Nanobody variants against a MoaD/ThiS family protein

Target, a MoaD/ThiS family protein from Alphaproteobacteria: MNLRVSFMGITSSLTGTRELALQIPDTTTLRGLLDDLEQRYGPEFGQRVYRNAKPPRLLQMCTRIFINGNMVDDSALDEILPPPEDGGEYPDVLVFILPAATGG

Starting nanobody, numbered sequentially along the chain: QVQLVESGGGSVQAGGSLRLSCAASGYTDSIIFMAWFRQAPGKGDERVAVILTLNGNANYADSVKGRFTISQDNAKNTVYLQMNSLKPEDTALYYCASITDLSGDGGYDNWGQGTQVTVSS

Predicted structure:
């Protein structure tokens, strides 16, 4: 399946891009995607997105992931990513970290 | 804060078209998503369209695919809903909502008051 991954703020800085287009297996889970992104962009990406180094890895409290405009939580990590709607456009996954600004 | 004001609602015959606008003001740089919802009498809320403001990627409810188009004009902080081939079942209060980077739970944190769309047969 085709997938668009979007990055904002810190994740844009860690990856050096706002957007990544991927061709992935139809059986890819959200965890599989995030682990692949960690492999591509290095351990700092994984450390900012996940709060654990060992399985089961859970999302940082400040991590926000939106799939097709719907926020998801830890329960979605092992769910298969939704297929392209209408057989044309691919799903979009935003990986965002809340700003850690002046203590907020 | 973000304030959202809808316009463009009205009455139209089945098969007609309308274009709704949602103007955002305030801390508009914080907006991540803009969405259109509708509430028909006796039914729950339905998100009909959503747009990621960063790149314009849009998603639609199955009930409106191919008939409705969400778009944005970031210079005007405005999103639009172009509604074509309208049906009586599209009759609803249409309202926009936003998700900002200040939303603690990642949910919609700003809502408009809505604009009525009435489609007669």
């Amino acid at each position: 399946m085709n997938l668009r991954v979007s990055f904002m703020g810190i994740t844009s800085s860690l990856t050096g891009t706002r957007e990544l287009a991927l061709q992935i297996p139809d059986t890819t889970t959200l965890r599989g995607l995030l682990d692949d992104l960690e492999q591509r962009y290095g351990p700092e990406f994984g450390q900012r997105v996940y709060r654990n180094a060992k399985p089961p890895r859970l999302l940082q409290m400040c991590t926000r992931i939106f799939i097709n405009g719907n926020m998801v939580d830890d329960s979605a990590l092992d769910e298969i990513l939704p297929p392209p709607e209408d057989g044309g456009e691919y799903p979009d996954v935003l990986v965002f970290i809340l700003p850690a600004a002046t203590g907020g | 804060q973000v304030q959202l004001v809808e316009s463009g609602g009205g009455s139209v015959q089945a098969g007609g078209s309308l274009r709704l606008s949602c103007a955002a003001s305030g801390y508009t740089d914080s907006i991540i998503f803009m969405a259109w919802f509708r509430q028909a009498p006796g039914k729950g809320d339905e998100r009909v369209a959503v747009i990621l403001t960063l790149n314009g990627n849009a998603n639609y409810a199955d009930s409106v695919k191919g008939r409705f188009t969400i778009s944005q004009d970031n210079a005007k902080n405005t999103v639009y809903l172009q509604m074509n081939s309208l049906k009586p079942e599209d009759t609803a209060l249409y309202y926009c909502a936003s998700i900002t980077d200040l939303s603690g739970d990642g949910g919609y944190d700003n809502w408009g008051q809505g604009t009525q769309v009435t489609v007669s047969s």

All structures and binding changes here are computed predictions, not experimental observations.

1. L54M, in CDR2, is predicted to bind more tightly than the starting design. Leu54 rests against the target's Arg18, while Met54 keeps that contact and also reaches Ser6 and Met8. The longer, unbranched side chain probably spreads better over this patch. Elsewhere, the binder's Asn59 loses a hydrogen bond to target Asn68. The variant becomes the baseline.

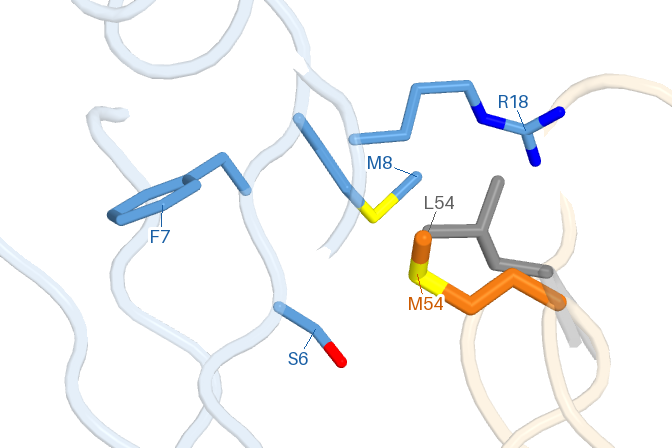
L54M near target Ser6, Phe7, Met8 and Arg18, with the old side chain gray, the new one orange and target residues blue. Here and below, any dashes link polar atoms that lie close in one sampled model; a bond that most other predictions lack is treated as absent in the text.

2. I32Q, in CDR1, is predicted to bind far more weakly than the baseline. Ile32 lies against the target's Met8 and Phe96, and with glutamine the model cannot place the binder reliably. A polar amide is likely a poor partner for these hydrophobic side chains, since it would give up water without an obvious hydrogen bond in return. Ile32 stays.

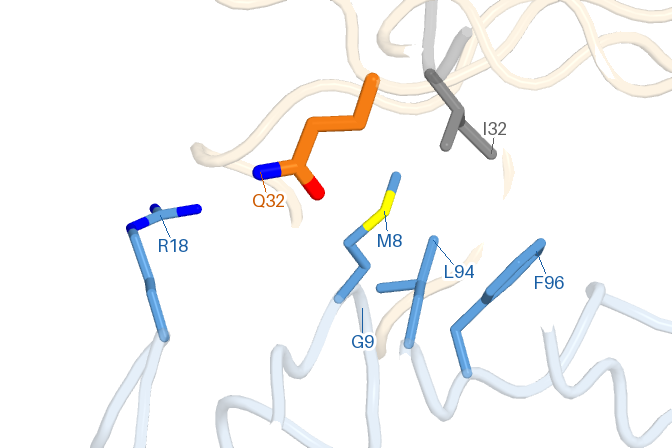
I32Q with target Met8, Gly9, Arg18, Leu94 and Phe96.

3. With L52F, in CDR2, predicted binding is weaker. Leu52 only grazes the target's Ser6, Asp92 and Leu94, and the Phe52 variant has no dependable binding geometry. Light contact need not mean spare room, and a rigid ring may be too bulky here. The baseline keeps Leu52.

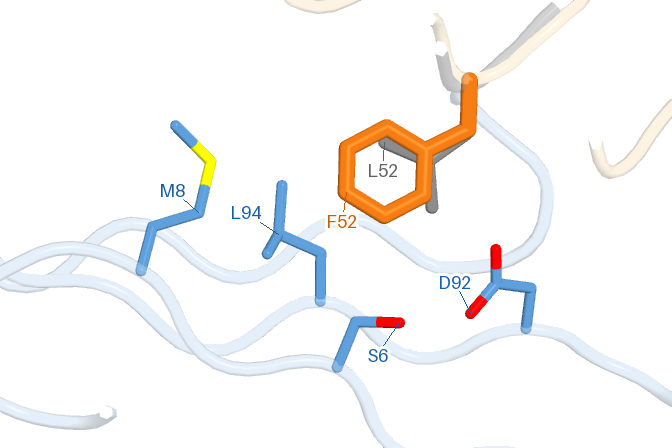
L52F with target Ser6, Met8, Asp92 and Leu94.

4. M54S/A58K/I99G, two swaps in CDR2 and one in CDR3, is predicted to bind much more weakly. In the baseline, Met54 covers the target's Ser6, Met8 and Arg18, Ile99 leans on Phe66, and Ala58 has no persistent partner. The variant's placement is uncertain. Serine and glycine both remove hydrophobic bulk from the interface, a plausible cause, but their effects cannot be separated from that of Lys58. None is kept.

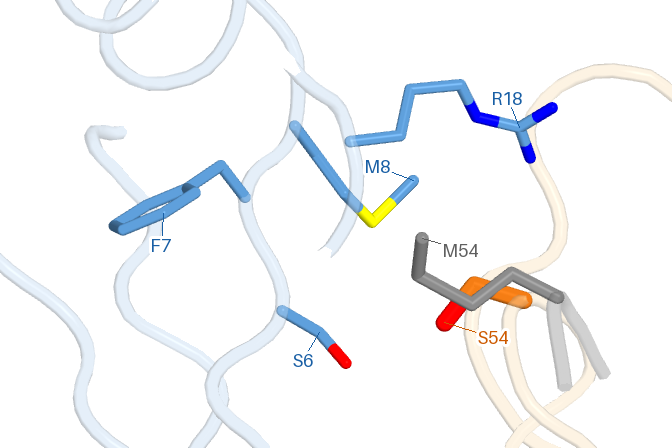
M54S, with the variant laid onto the earlier design's pose, beside target Ser6, Phe7, Met8 and Arg18.

5. N59H, in CDR2, gives tighter predicted binding. Both asparagine and histidine sit against Asn68, in a target loop, so the contacts do not explain the gain. The imidazole ring may offer a broader surface while remaining polar enough for this site. The baseline now carries L54M/N59H.

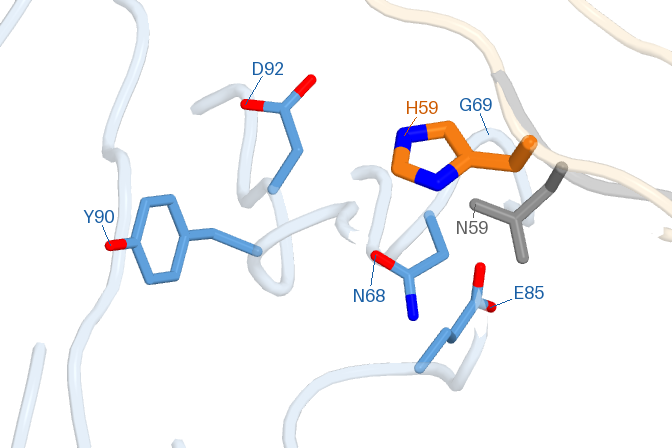
N59H with target Asn68, Gly69, Glu85, Tyr90 and Asp92.

6. S103A/G106S/Y108F, all in CDR3, is predicted to bind far more weakly. The original residues touch the target only lightly: Ser103 at Arg64 and Leu98, Gly106 at Arg64, Phe66 and Met71, and Tyr108 at Gly69. Afterwards Ala103 brushes only Leu98, Ser106 only Met71, and Phe108 has no lasting contact. Such a large loss from such faint contacts suggests a change in loop shape, though no single swap can be blamed. The baseline stands.

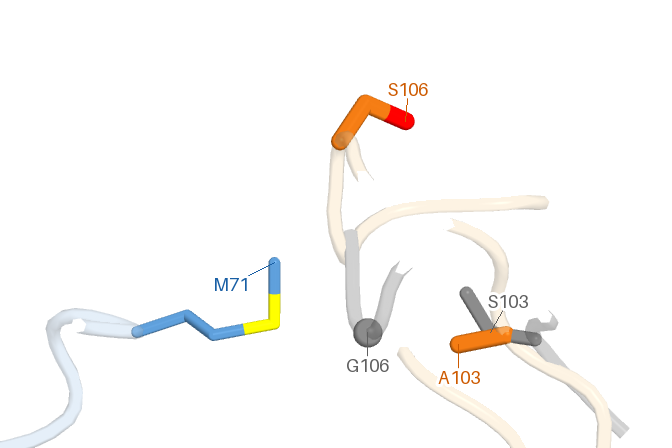
G106S and S103A near target Met71, with the old binder laid onto the new pose.

7. G106A, alone in CDR3, weakens predicted binding. Gly106 skims the target's Arg64, Phe66 and Met71, whereas Ala106 holds no consistent contact. Glycine permits close approach and backbone angles that other residues resist, so even a methyl group may disturb this part of the loop. Gly106 remains.

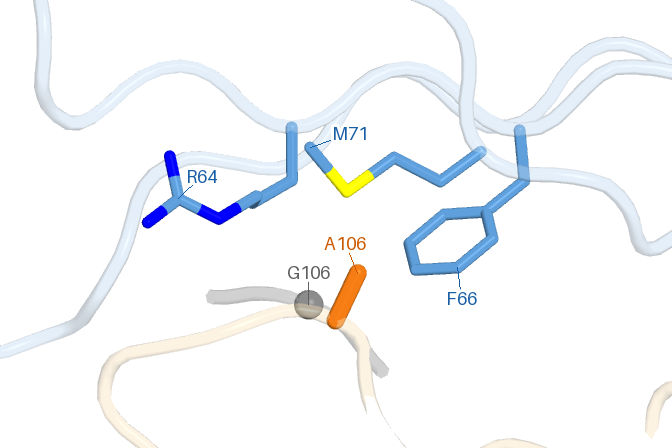
G106A with target Arg64, Phe66 and Met71.

8. L102N, in CDR3, leaves predicted binding about the same. The binder's Leu102 makes glancing contact with the target's Thr102, and asparagine has no regular partner. That a polar residue can replace a hydrophobic one suggests this side chain contributes little. The swap is not carried forward.

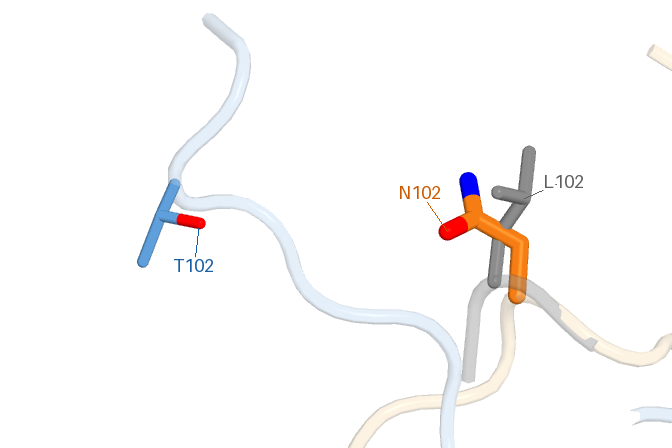
L102N in the binder, with target Thr102.

9. G106V, in CDR3, is predicted to bind more weakly. Of glycine's light contacts with the target's Arg64, Phe66 and Met71, valine retains only the one with Met71. Added hydrophobic bulk brings no new packing. Together with the alanine result, this suggests that position 106 does best without a side chain, and the baseline keeps glycine.

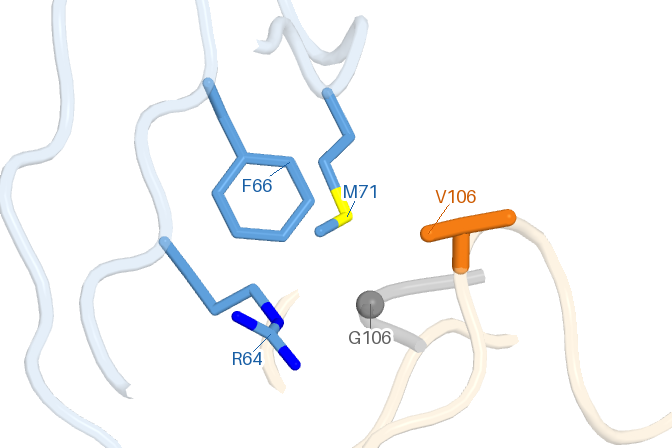
G106V with target Arg64, Phe66 and Met71.

10. For I32F, in CDR1, the model predicts much weaker binding. Phe32 still meets the target's Met8 but loses isoleucine's contact with Phe96, and the interface shifts. The binder's Asp101 leaves Phe96, Ile99 leaves Phe66, and framework Arg47 loses its hydrogen bond to the Gly69 backbone. In exchange, binder Lys65 meets Glu85, and Leu102 meets Phe66 and hydrogen-bonds through its backbone to Arg64, apparently without compensating. Since glutamine also fares badly, the site seems to need a compact shape as well as hydrophobicity. Ile32 is retained.

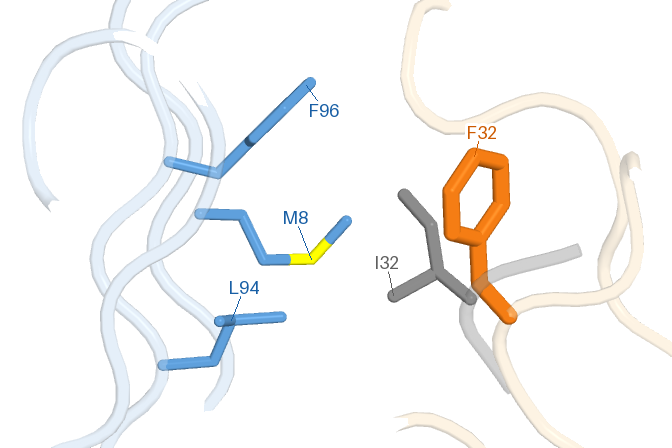
I32F with target Met8, Leu94 and Phe96.

11. N55M, in CDR2, is predicted to bind more weakly. Asn55 hydrogen-bonds to Ser6 on a target strand, while Met55 lies against Glu19 instead. Trading a matched polar interaction for a nonpolar side chain beside an acid probably accounts for the loss. Asn55 stays.

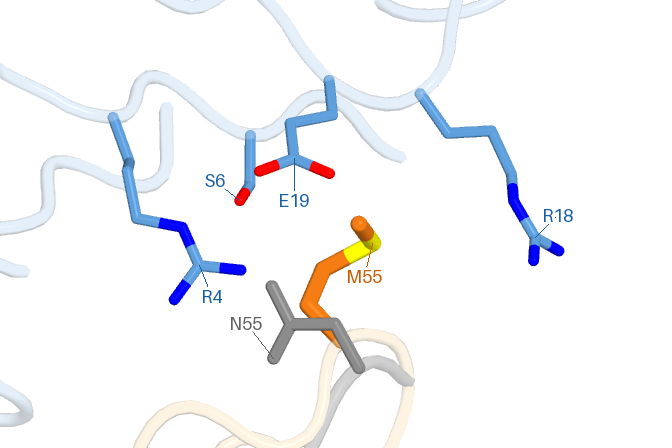
N55M with target Arg4, Ser6, Arg18 and Glu19.

12. N55D/G104E/G106R, spanning CDR2 and CDR3, sharply weakens predicted binding. In the baseline, Asn55 hydrogen-bonds to the target's Ser6, the Gly104 backbone hydrogen-bonds to Arg64, and Gly106 lies near Arg64, Phe66 and Met71. No trustworthy arrangement emerges for the variant. Replacing both glycines with long charged residues may distort CDR3, and aspartate lacks asparagine's side-chain hydrogen-bond donor, but the individual effects are unresolved. All three are dropped.

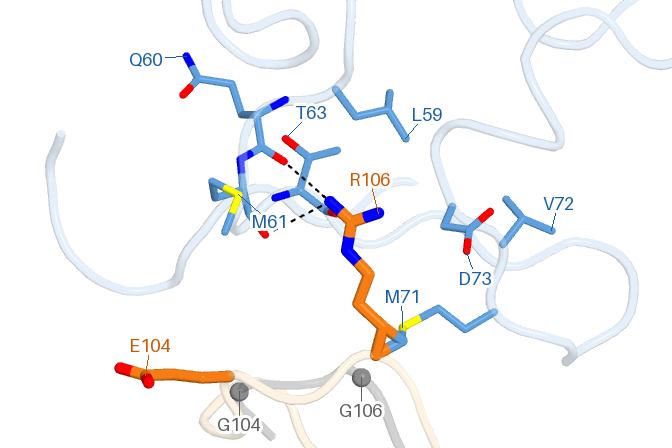
G106R and G104E with target Leu59, Gln60, Met61, Thr63, Met71, Val72 and Asp73.

13. N57R/D101T/S103M, one swap in CDR2 and two in CDR3, is predicted to bind far more tightly. Asn57 touches and hydrogen-bonds to the target's Arg4. Arg57 stays against Arg4, despite the like charge, and forms a salt bridge with Asp92. Thr101 keeps the contact that Asp101 makes with Phe96, without putting a charge beside the ring. Where Ser103 only skims Arg64 and Leu98, Met103 settles against Arg64, Phe66, Phe96 and Leu98. The binder's Asp105 also gains a salt bridge with Arg64, while Gly104 loses its backbone hydrogen bond to that residue. Better hydrophobic coverage and charge pairing probably both help, though the credit cannot be divided among the swaps. All three join L54M/N59H in the baseline.

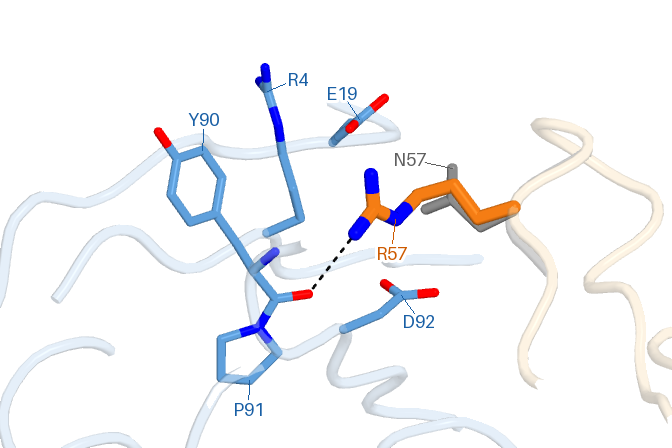
N57R with target Arg4, Glu19, Tyr90, Pro91 and Asp92.

14. T101N, in CDR3, is predicted to bind far more weakly than this new baseline. Thr101 sits against the target's Phe96, while Asn101 only brushes Phe96, Leu98 and Pro99. The binder's Met103 loses its packing with Arg64 and Phe96, and Arg57 its packing with Arg4, although the backbone bond from Gly104 to Arg64 returns. Aspartate also reaches Phe96 in earlier designs, so polarity alone is an unlikely explanation. Threonine's branched shape may help seat the loop once Met103 is present. Thr101 stays.

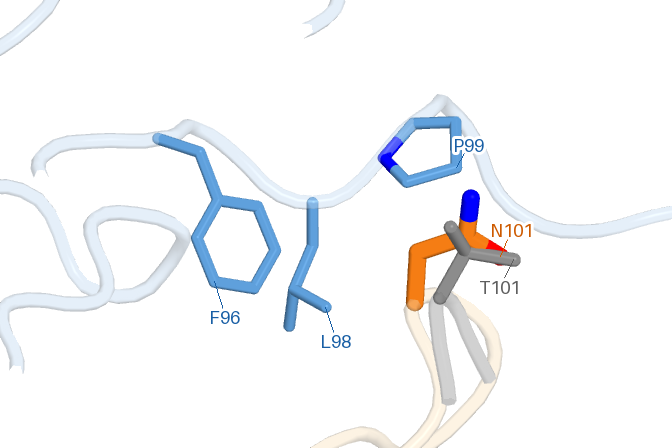
T101N with target Phe96, Leu98 and Pro99.

15. F33N/H59N/M103V, one swap in each CDR, gives much weaker predicted binding. In the baseline, Phe33 covers the target's Phe66, Gly69 and Leu94, and Met103 spans Arg64, Phe66, Phe96 and Leu98. His59 lies against Asn68 and, in this background, also touches and hydrogen-bonds to Glu85. The model finds no convincing fit for the variant. Shrinking both residues that meet Phe66 is likely costly, and Asn59 reverses an earlier gain, but each swap's share is unknown. None is adopted.

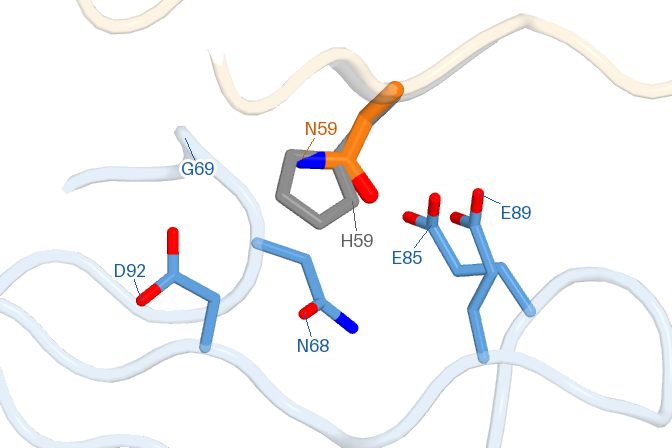
H59N, with the variant laid onto the earlier design's pose, beside target Asn68, Gly69, Glu85, Glu89 and Asp92.

16. Y108L, in CDR3, is predicted to bind much more weakly. Tyr108 has only a faint contact with the target's Gly69, yet with leucine the binder's position becomes uncertain. That contact does not explain so large a loss. Tyrosine may support the loop's own structure, perhaps through its hydroxyl as well as its ring, since variant 6 includes Phe108 and also fares badly. Tyr108 is kept.

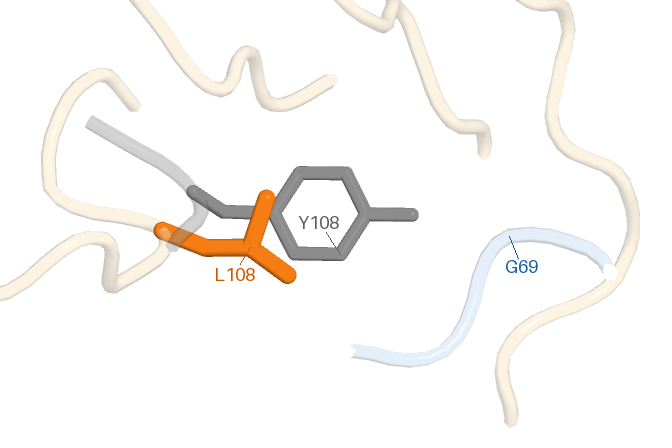
Y108L with target Gly69.

17. With M54L, which restores the original CDR2 residue, predicted binding is weaker. Met54 lies snugly against the target's Ser6, Met8 and Arg18, whereas leucine makes only loose contact with these and Phe7. Framework Arg47 also loses its hydrogen bond to the target's Asn68 backbone. Methionine is thus favored over leucine in both backgrounds, probably for its reach and flexibility, and it remains in the baseline.

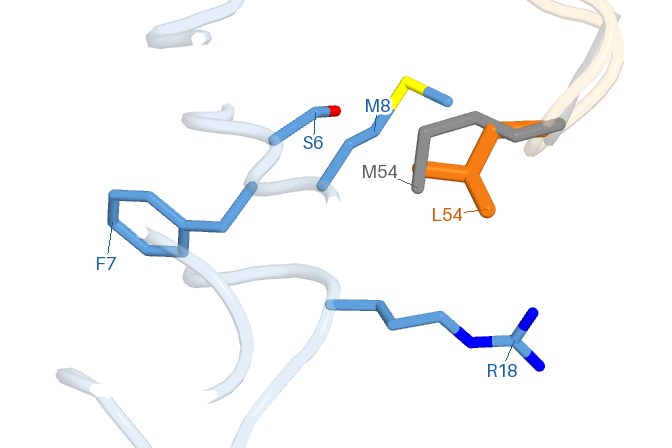
M54L with target Ser6, Phe7, Met8 and Arg18.

18. F33Y/L52Q/G106R, across the three CDRs, is predicted to bind more weakly. Tyr33 preserves phenylalanine's contacts with the target's Phe66, Gly69 and Leu94. Gln52 replaces leucine's light contacts at Ser6, Asp92 and Leu94 with a hydrogen bond to Ser6, and Arg106, like glycine in this baseline, just reaches Met71. The binder's Ile32 loses contact with Phe96. That loss may contribute, as may a side chain at 106, but no swap is isolated here. The baseline is unchanged.

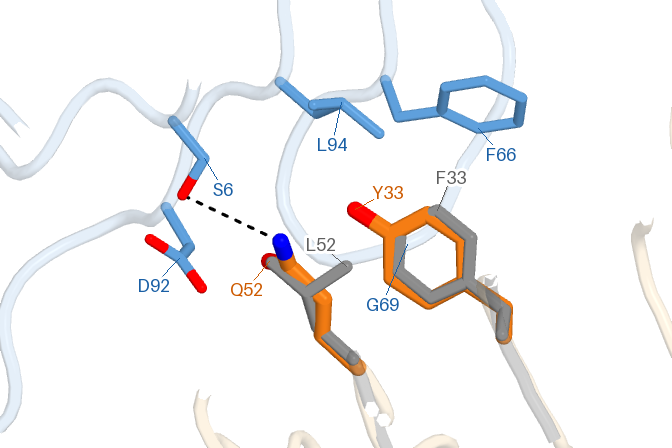
F33Y and L52Q with target Ser6, Phe66, Gly69, Asp92 and Leu94.

19. For L52K/M54I/L102N, in CDR2 and CDR3, predicted binding is far weaker. Lys52 turns leucine's slight contacts into a hydrogen bond with the target's Ser6 and a salt bridge with Asp92. Ile54 only grazes Ser6, Met8 and Arg18, which methionine covers well, and neither residue at binder position 102 has a stable contact. The binder's Asn55 switches its hydrogen bond from Ser6 to Glu19, Arg47 loses its bond to the Asn68 backbone, and Arg57 is no longer close in charge contact with Arg4. L102N alone changes little in an earlier background, so the CDR2 swaps are the likelier cause, with the new polar bonds apparently failing to offset looser packing. The variant is set aside.

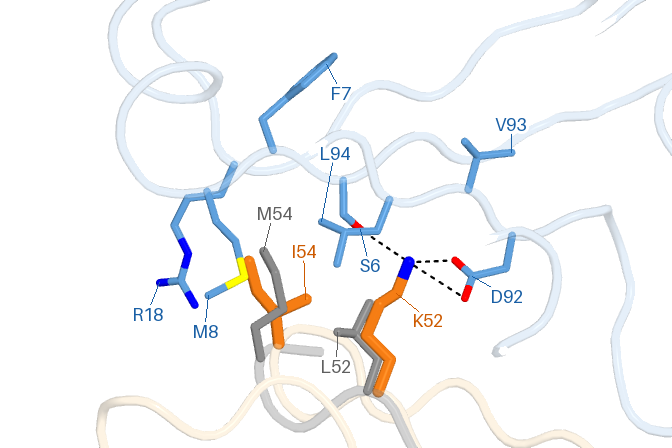
M54I and L52K with target Ser6, Phe7, Met8, Arg18, Asp92, Val93 and Leu94.

The best design overall is variant 13, which carries L54M/N57R/N59H/D101T/S103M. It is predicted to bind far more tightly than the starting nanobody, and its interface is modelled with confidence.

Final sequence: QVQLVESGGGSVQAGGSLRLSCAASGYTDSIIFMAWFRQAPGKGDERVAVILTMNGRAHYADSVKGRFTISQDNAKNTVYLQMNSLKPEDTALYYCASITTLMGDGGYDNWGQGTQVTVSS

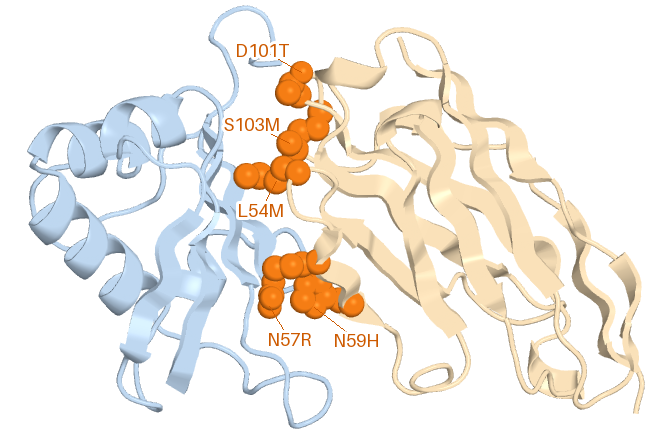
The whole final complex, with the target pale blue, the binder pale orange and side chains that differ from the start as orange spheres.

The predictions favor a binder that closely covers the target's hydrophobic strand residues Phe66, Leu94 and Phe96, along with nearby Met8 and Leu98. On the binder, this means compact, branched Ile32, aromatic Phe33, aliphatic Ile99, small, branched Thr101, and flexible methionines at 103 and at 54, the latter spanning Ser6, Met8 and Arg18. The evidence is direct for positions 32, 54 and 101, while 33, 99 and 103 are changed only in combination.

Around this patch, the predictions favor matched polar partners: binder Asn55 for target Ser6, Arg57 for Asp92, His59 for Asn68 and Glu85, and Asp105 for Arg64. In the framework, Arg47 hydrogen-bonds to the target loop from Asn68 to Asn70, and Lys65 rests against Asp86.

They argue against glutamine or phenylalanine at 32, leucine at 54, methionine at 55 and asparagine at 101. Leu52, Gly106 and Tyr108 are best left alone despite their faint contacts, whereas position 102 tolerates asparagine. New hydrogen bonds or salt bridges do not appear to pay when the surrounding packing loosens.